# Pairing a minibinder with the BIG2 domain of a phage capsid protein

A site built from β-strands poses a double chemical problem: a binder must satisfy exposed backbone hydrogen-bonding groups while fitting its side chains among the target's. Here the target was the BIG2 domain of the major capsid protein of Bacillus phage B103. All structures were modeled, so every effect on binding is a prediction rather than a measurement.

Target sequence: AVTQVIVSPAIASVKQGKSQAFTAYVRATDDKEHEVVWSVDGGSTGTSISSDGVLTVAANETNQLTVKATVDIGTADEP

Starting 87-residue minibinder: SPARYLIVLAVSPLKLRNPAFRRAFNYLAERTVRMQEGDYTLEDILEFLEEFARVFREAGLEAAAEEAEVAAEEIREAIEEEEAAAQ

Folding the sequences together gives this model.
């Protein structure tokens, strides 16, 4: 089972129109591969995060942005 | 005017299950939302990053604190560049 997910950096300041990469480190007690799904809350049109963890901030973005690294921890071993 | 800097917070939802982390994260996130709703300066961003570092270091989250300090140094450099350009 997944026991820890560490996102780096946990905080960044990003200029409008620029990009910032994020990395997720996953610790687990099993030897299974655990996919990381990236999402960003708060973004307007044009602000997005890629499947590789690269956030692009829209040039007109004004909102606080929260990047989330989500790992599916559901398994047959955990009913 | 020049493009603005935005604070980006990054978290795993699994980490938010820890109550101490969740409280610190939520406090700082709400503060950022309030700051960015108004007119804010690079100095405001710097002050926030320094507080983020203090809060997370007190919570034992050294890596996150160090990441905030790196971001703070970048903002200090941006402030110095603005000051130099204004002379």
């Amino acid at each position: 089972a997944v026991t820890q997910v560490i996102v780096s950096p946990a905080i960044a300041s990003v200029k409008q129109g620029k990009s910032q990469a994020f990395t997720a480190y996953v610790r687990a007690t099993d030897d299974k591969e655990h996919e990381v799904v990236w999402s960003v809350d708060g973004g307007s049109t044009g602000t997005s995060i890629s499947s590789d963890g690269v956030l692009t901030v829209a040039a007109n973005e004004t909102n606080q942005l929260t990047v989330k690294a989500t790992v599916d921890i559901g398994t047959a071993d955990e009913p | 005017s020049p493009a603005r800097y935005l604070i980006v917070l990054a978290v795993s939802p699994l980490k938010l299950r820890n109550p101490a982390f969740r409280r610190a994260f939520n406090y700082l996130a709400e503060r950022t939302v309030r700051m960015q709703e108004g007119d804010y300066t690079l100095e405001d961003i710097l002050e926030f990053l320094e507080e983020f570092a203090r809060v997370f270091r007190e919570a034992g989250l050294e890596a996150a604190a160090e990441e905030a300090e790196v971001a703070a140094e970048e903002i200090r450099e941006a402030i110095e560049e603005e000051e130099a350009a204004a002379q």

The binder's strand initially paired with target Ala10, Ala12 and Val14 on one side and Leu65, Val67 and Ala69 on the other. Each step edited the parent, meaning the best binder so far. Residues belong to the binder unless assigned to the target.

## Step 1: Glutamine in place of Lys15

Lys15, in the first helix, had no steady contact with the target. The edit was predicted to stabilize the complex and was carried forward. Gln15 only brushed target Val5, Ile6 and Val7, while Ser12 gained a hydrogen bond to the backbone of target Ala69. Removing the positive charge may have helped this region settle.

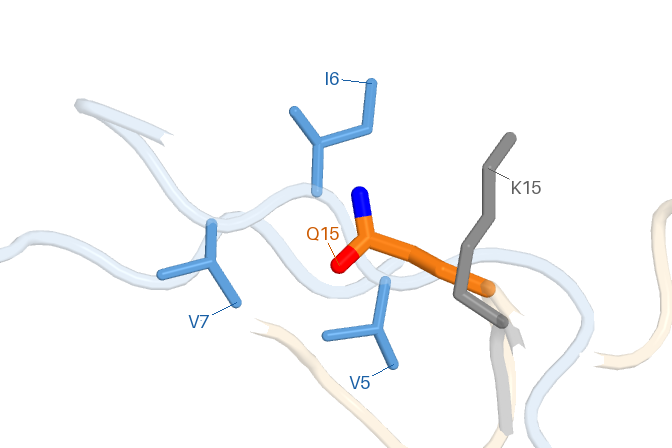
Glutamine (orange) in place of Lys15 (gray), with target Val5, Ile6 and Val7 (blue). The close-ups each come from a single predicted structure, whose polar contacts are dashed; the text goes by what most predictions agree on, which may be fewer bonds.

## Step 2: Asparagine in place of Leu6, glutamate of Leu14, arginine of Val33, proline of Ala64

On the strand, Leu6 lay against target Glu61 and Thr62. In the helices, Leu14 touched target Gln4, Val33 met target Gln64, and Ala64 grazed target Ala10 and Ile11. Together the edits were predicted to stabilize the complex slightly, giving a new parent.

Asn6 hydrogen-bonded to the backbone of target Glu61 and Asn63, which leucine's side chain cannot do. Glu14 met target Val5, Arg33 skimmed target Gln64, and Pro64 rested on target Ala10. The amide plausibly suited that loop, though no edit was isolated.

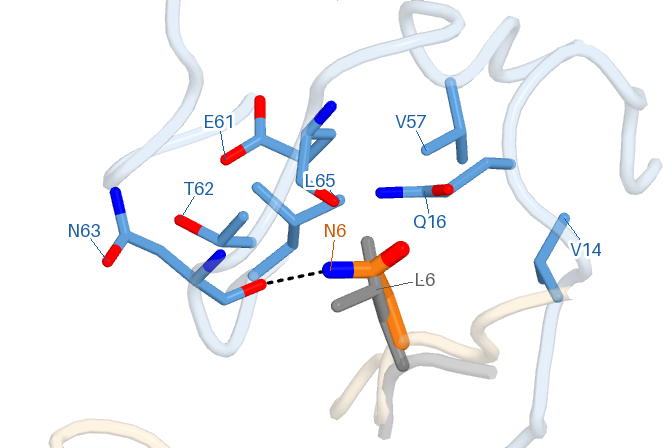
Asparagine in place of Leu6, with target Val14, Glu61, Thr62 and Asn63.

## Step 3: Leucine in place of Arg4, glutamate of Tyr5, glutamine of Asn6, isoleucine of Ala68

Loop residue Arg4 paired with target Gln16, Tyr5 covered target Ser13 and Lys15, Asn6 held the target's Glu61 loop, and helical Ala68 grazed target Ile11. This set was predicted to destabilize the complex greatly and was dropped. The binder could not be placed reliably, so contacts cannot explain the result.

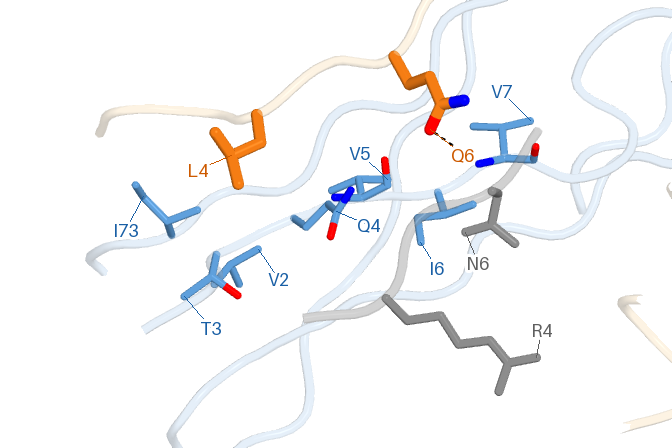
Glutamine in place of Asn6 and leucine in place of Arg4, with the parent overlaid on the new pose near target Val2 through Val7.

## Step 4: Tryptophan in place of Tyr5, valine of Asn6, aspartate of Gln15

Tyr5 lay over target Ser13 and Lys15, Asn6 bonded to target Glu61 and Asn63, and Gln15 touched target Ile6. The prediction was a destabilized complex, so the parent stayed. Trp5 added target Val14, but Val6 lacked the side-chain hydrogen bonds and Asp15 barely reached target Val5. Either loss could have mattered.

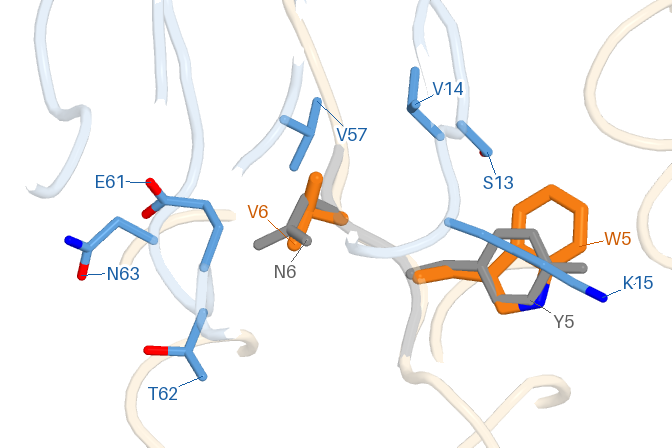
Valine in place of Asn6 and tryptophan in place of Tyr5, with target Ser13, Lys15 and Glu61.

## Step 5: Lysine in place of Ala29, serine of Thr32, aspartate of Glu67

In the second helix, Ala29 grazed target Gln64 and Thr32 leaned on it. Glu67, in the fourth, hydrogen-bonded to target Ser8 and Ala10 and touched target Pro9. These edits were predicted to stabilize the complex, and all were kept.

Lys29 and Ser32 made only glancing contacts, and Asp67 lost the bond to target Ser8. Elsewhere, Ile7 reached target Gln64 and Gln36 bonded to the backbone of target Thr62, so the benefit may have been indirect.

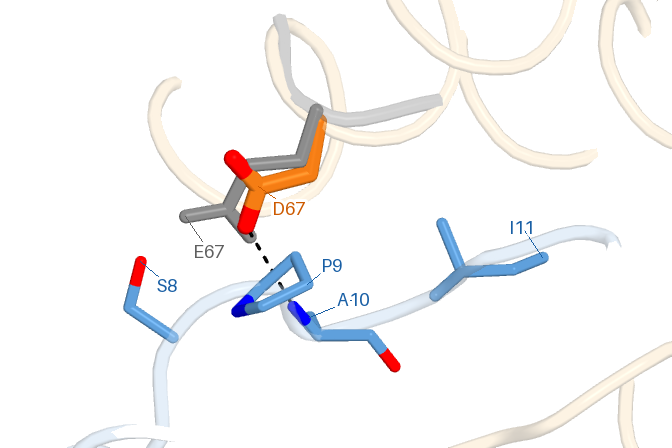
Aspartate in place of Glu67, with target Ser8 through Ile11.

## Step 6: Phenylalanine in place of both Leu9 and Val11, glutamate in place of Gln15

Leu9 and Val11 paired with the target's Leu65–Ala69 strand, and Leu9 also touched target Ile11 and Gln64. Gln15 met target Ile6. Predicted stability was about unchanged, and the parent stayed. The pairing survived, Glu15 still met target Ile6, and Phe11 reached target Thr66 and Lys68. Lost packing at Ile7 may have offset that gain.

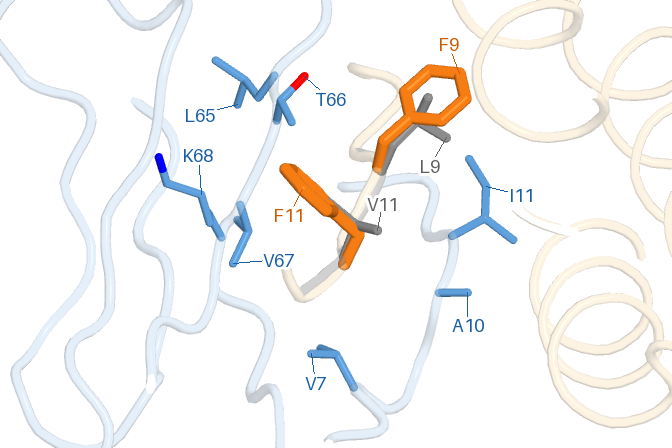
Phenylalanine in place of Leu9 and Val11, with target Ile11 and Leu65 through Lys68.

## Step 7: Serine in place of Gly38, valine of Ile45, arginine of Ala63

Loop residue Gly38 and helical Ala63 had no lasting target contact, while Ile45, in the third helix, brushed target Ser13. The edits left predicted stability much the same and were not kept. The replacements were equally peripheral, which probably explains the indifference.

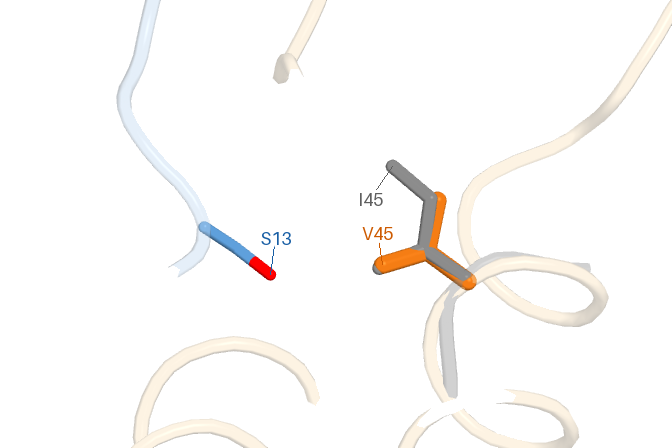
Valine in place of Ile45, with target Ser13.

## Step 8: Glutamine in place of Asn6 and Asp67, aspartate of Gln15, glycine of Pro64

Asn6 bridged target Glu61 and Asn63, Gln15 touched target Ile6, and Pro64 and Asp67 sat against the target's Pro9–Ala10 loop. A large destabilization was predicted, and the variant was discarded.

Gln6 lost the bond to target Asn63, and Asp15 and Gly64 made only faint contacts, although Gln67 bonded to target Ser8. The longer amide at position 6 may have fitted poorly, and glycine may have loosened its helix.

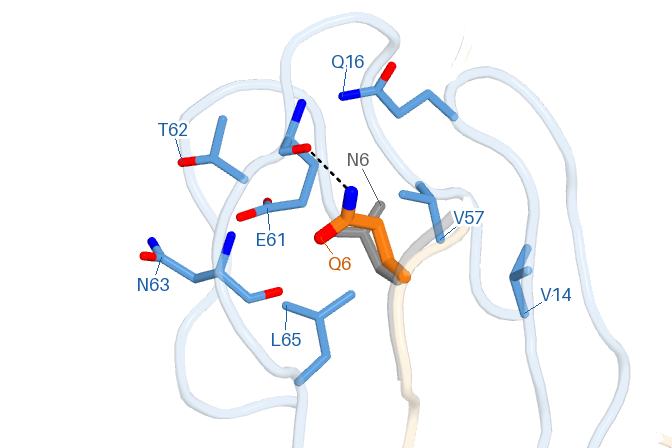
Glutamine in place of Asn6, with target Glu61, Thr62 and Asn63.

## Step 9: Phenylalanine in place of Ser12, histidine of Gln15, glutamine of Lys29

Ser12, just past the strand, hydrogen-bonded to the backbone of target Val5. Gln15 met target Ile6, and Lys29 skimmed target Gln64 and Thr66. The combination was predicted to destabilize the complex strongly and was dropped.

Phe12 touched target Val7 without serine's bond, and His15 lost steady contact. Those losses probably outweighed a new hydrogen bond from Gln29 to target Thr66.

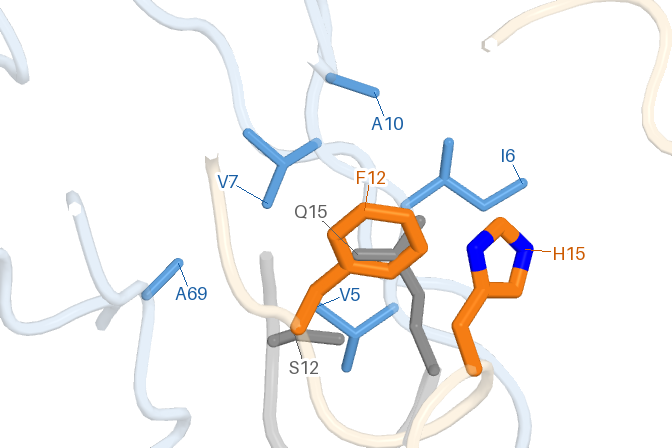
Phenylalanine in place of Ser12 and histidine in place of Gln15, with target Val5 through Val7.

## Step 10: Asparagine in place of Arg4, phenylalanine of Val8, methionine of Ser12

Mid-strand, Val8 nestled among target Val14, Phe22, Leu55 and Leu65. Arg4 paired with target Gln16, and Ser12 bonded to target Val5. The modeled complex was greatly destabilized, so the parent remained.

Asn4 kept the pairing. Phe8 traded target Phe22 for target Val57 and Val67, and Met12 packed more widely but lost the hydrogen bond. Crowding at either position was a plausible cause.

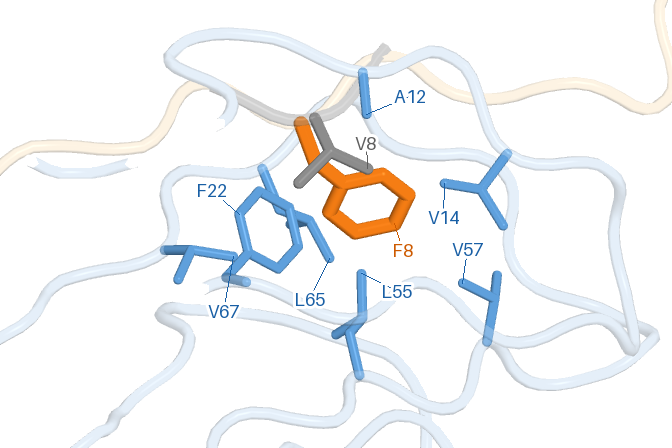
Phenylalanine in place of Val8, with target Val14, Phe22, Leu55 and Val57.

## Step 11: Tryptophan in place of Tyr5

Tyr5 lay across target Ser13, Val14 and Lys15. This edit was predicted to leave stability essentially unchanged and was not adopted. Trp5 covered the same residues, suggesting that either ring served and that the other edits caused the setback in step 4.

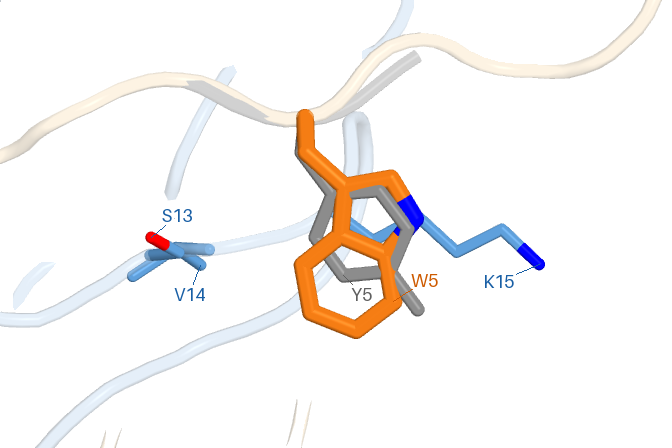
Tryptophan in place of Tyr5, with target Ser13, Val14 and Lys15.

## Step 12: Leucine in place of Arg4, methionine of Val8 and Leu49, glutamine of Phe25

Arg4 paired with target Gln16, and Val8 occupied its hydrophobic pocket. From the helices, Phe25 grazed target Thr66 and Leu49 covered target Ile11. The edits were predicted to destabilize the complex sharply and were discarded.

Leu4 stayed paired, Met8 spread to target Ala12 and Gln20, Met49 added target Ala12, and Gln25 lost contact. Methionine may have overfilled the pocket, though the helix edits could also have disturbed the binder's fold.

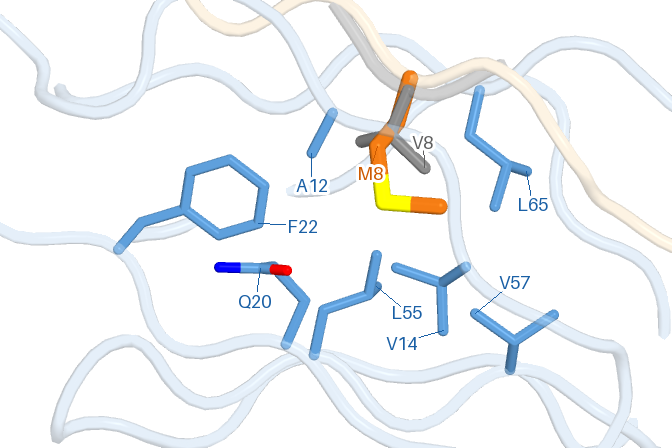
Methionine in place of Val8, with target Ala12, Gln20, Phe22 and Leu55.

## Step 13: Leucine in place of Ile7, tyrosine of Leu9, tryptophan of Ala10 and Ser12

Ile7 and Leu9 touched target Ile11 and Gln64. Binder Ala10 faced target Val7, Ala10, Phe22 and Val67, and Ser12 bonded to target Val5. The prediction was a far less stable complex, and the parent stood.

Leu7 lost its packing while Tyr9 kept it. Trp10 reached target Val5, Ile6 and Lys68, and Trp12 lacked serine's bond. Val11 also lost its pairing with target Val67 and Ala69, suggesting that bulk pried the strands apart.

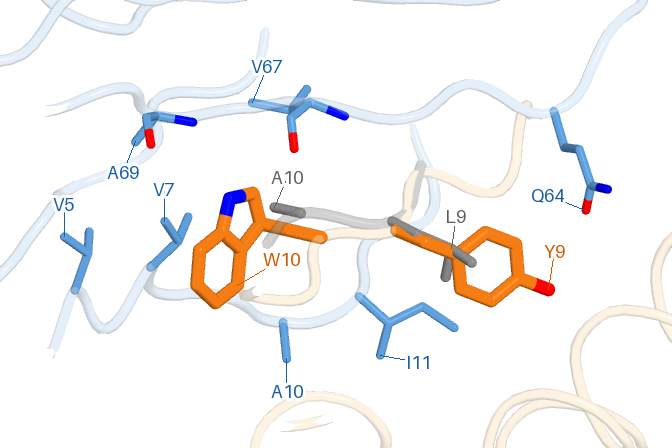
Tryptophan in place of Ala10 and tyrosine in place of Leu9, with target Val7, Ile11 and Val67.

## Step 14: Tryptophan in place of Val8

Val8 sat among target Val14, Phe22, Leu55 and Leu65. This edit alone was predicted to destabilize the complex greatly and was rejected. Trp8 reached as far as target Val40 and Thr47 but left target Phe22, while Asn6 lost its bond to target Asn63. The indole was probably too large to fit without disturbing its neighbors.

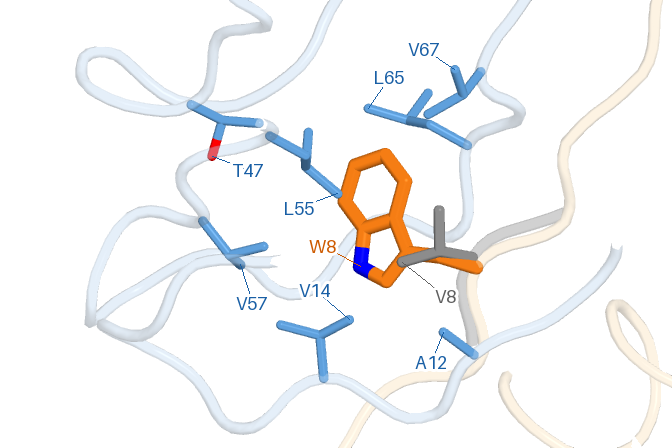
Tryptophan in place of Val8, with target Val14, Thr47, Leu55 and Leu65.

## Step 15: Proline in place of Arg4, tryptophan of Tyr5, leucine of Asn6, phenylalanine of Val11

Arg4 and Tyr5 lined target Ser13 through Gln16, Asn6 bonded to target Glu61 and Asn63, and Val11 paired with target Val67 and Ala69. The set was predicted, with some doubt, to destabilize the complex and was not kept.

Pro4, Trp5 and Phe11 preserved or extended their contacts, but Leu6 lacked the loop hydrogen bonds and Ile7 lost its pairing with target Leu65. Losing asparagine was the likeliest cost, since both aromatic edits had been tolerated before.

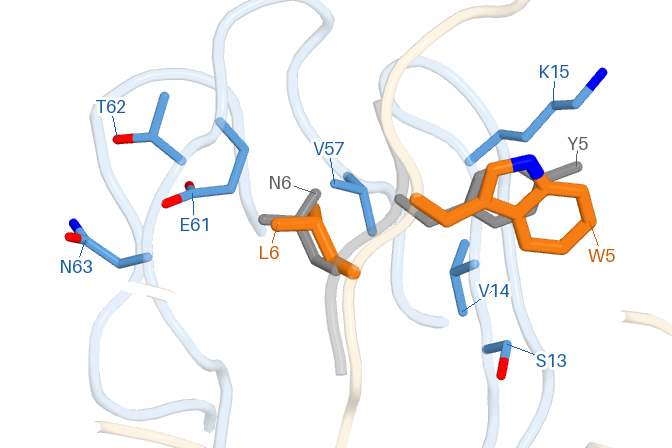
Leucine in place of Asn6 and tryptophan in place of Tyr5, with target Lys15, Glu61 and Asn63.

## What this target wants from a binder

The best design came from step 5 and included the edits of steps 1 and 2. Its confidently modeled complex was predicted to be far more stable than the starting one.

Final sequence: SPARYNIVLAVSPEQLRNPAFRRAFNYLKERSRRMQEGDYTLEDILEFLEEFARVFREAGLEAPAEDAEVAAEEIREAIEEEEAAAQ

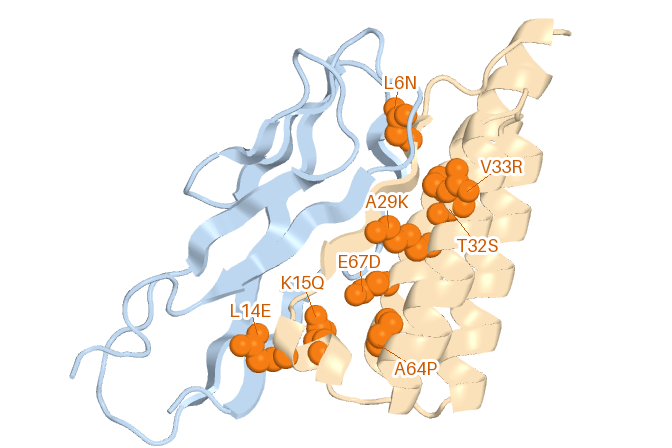
The final complex, with the target pale blue, the binder pale orange and changed side chains as orange spheres.

The predictions favored a segment at positions 4–11 that paired with target backbone on both sides, with compact valine at 8 and probably alanine at 10 facing target Phe22. Hydrophobic Ile7, Leu9, Phe48, Leu49 and Phe52 surrounded target Ile11.

At the ends, they favored small polar side chains bonding to target backbone, Asn6 and Ser12, although that evidence came from combined edits. Glutamine was preferred to lysine at 15, and position 5 accepted tyrosine or tryptophan. The clearest thing to avoid was bulk at 8, followed less certainly by bulk at 10 or 12, aspartate at 15 and loss of Asn6.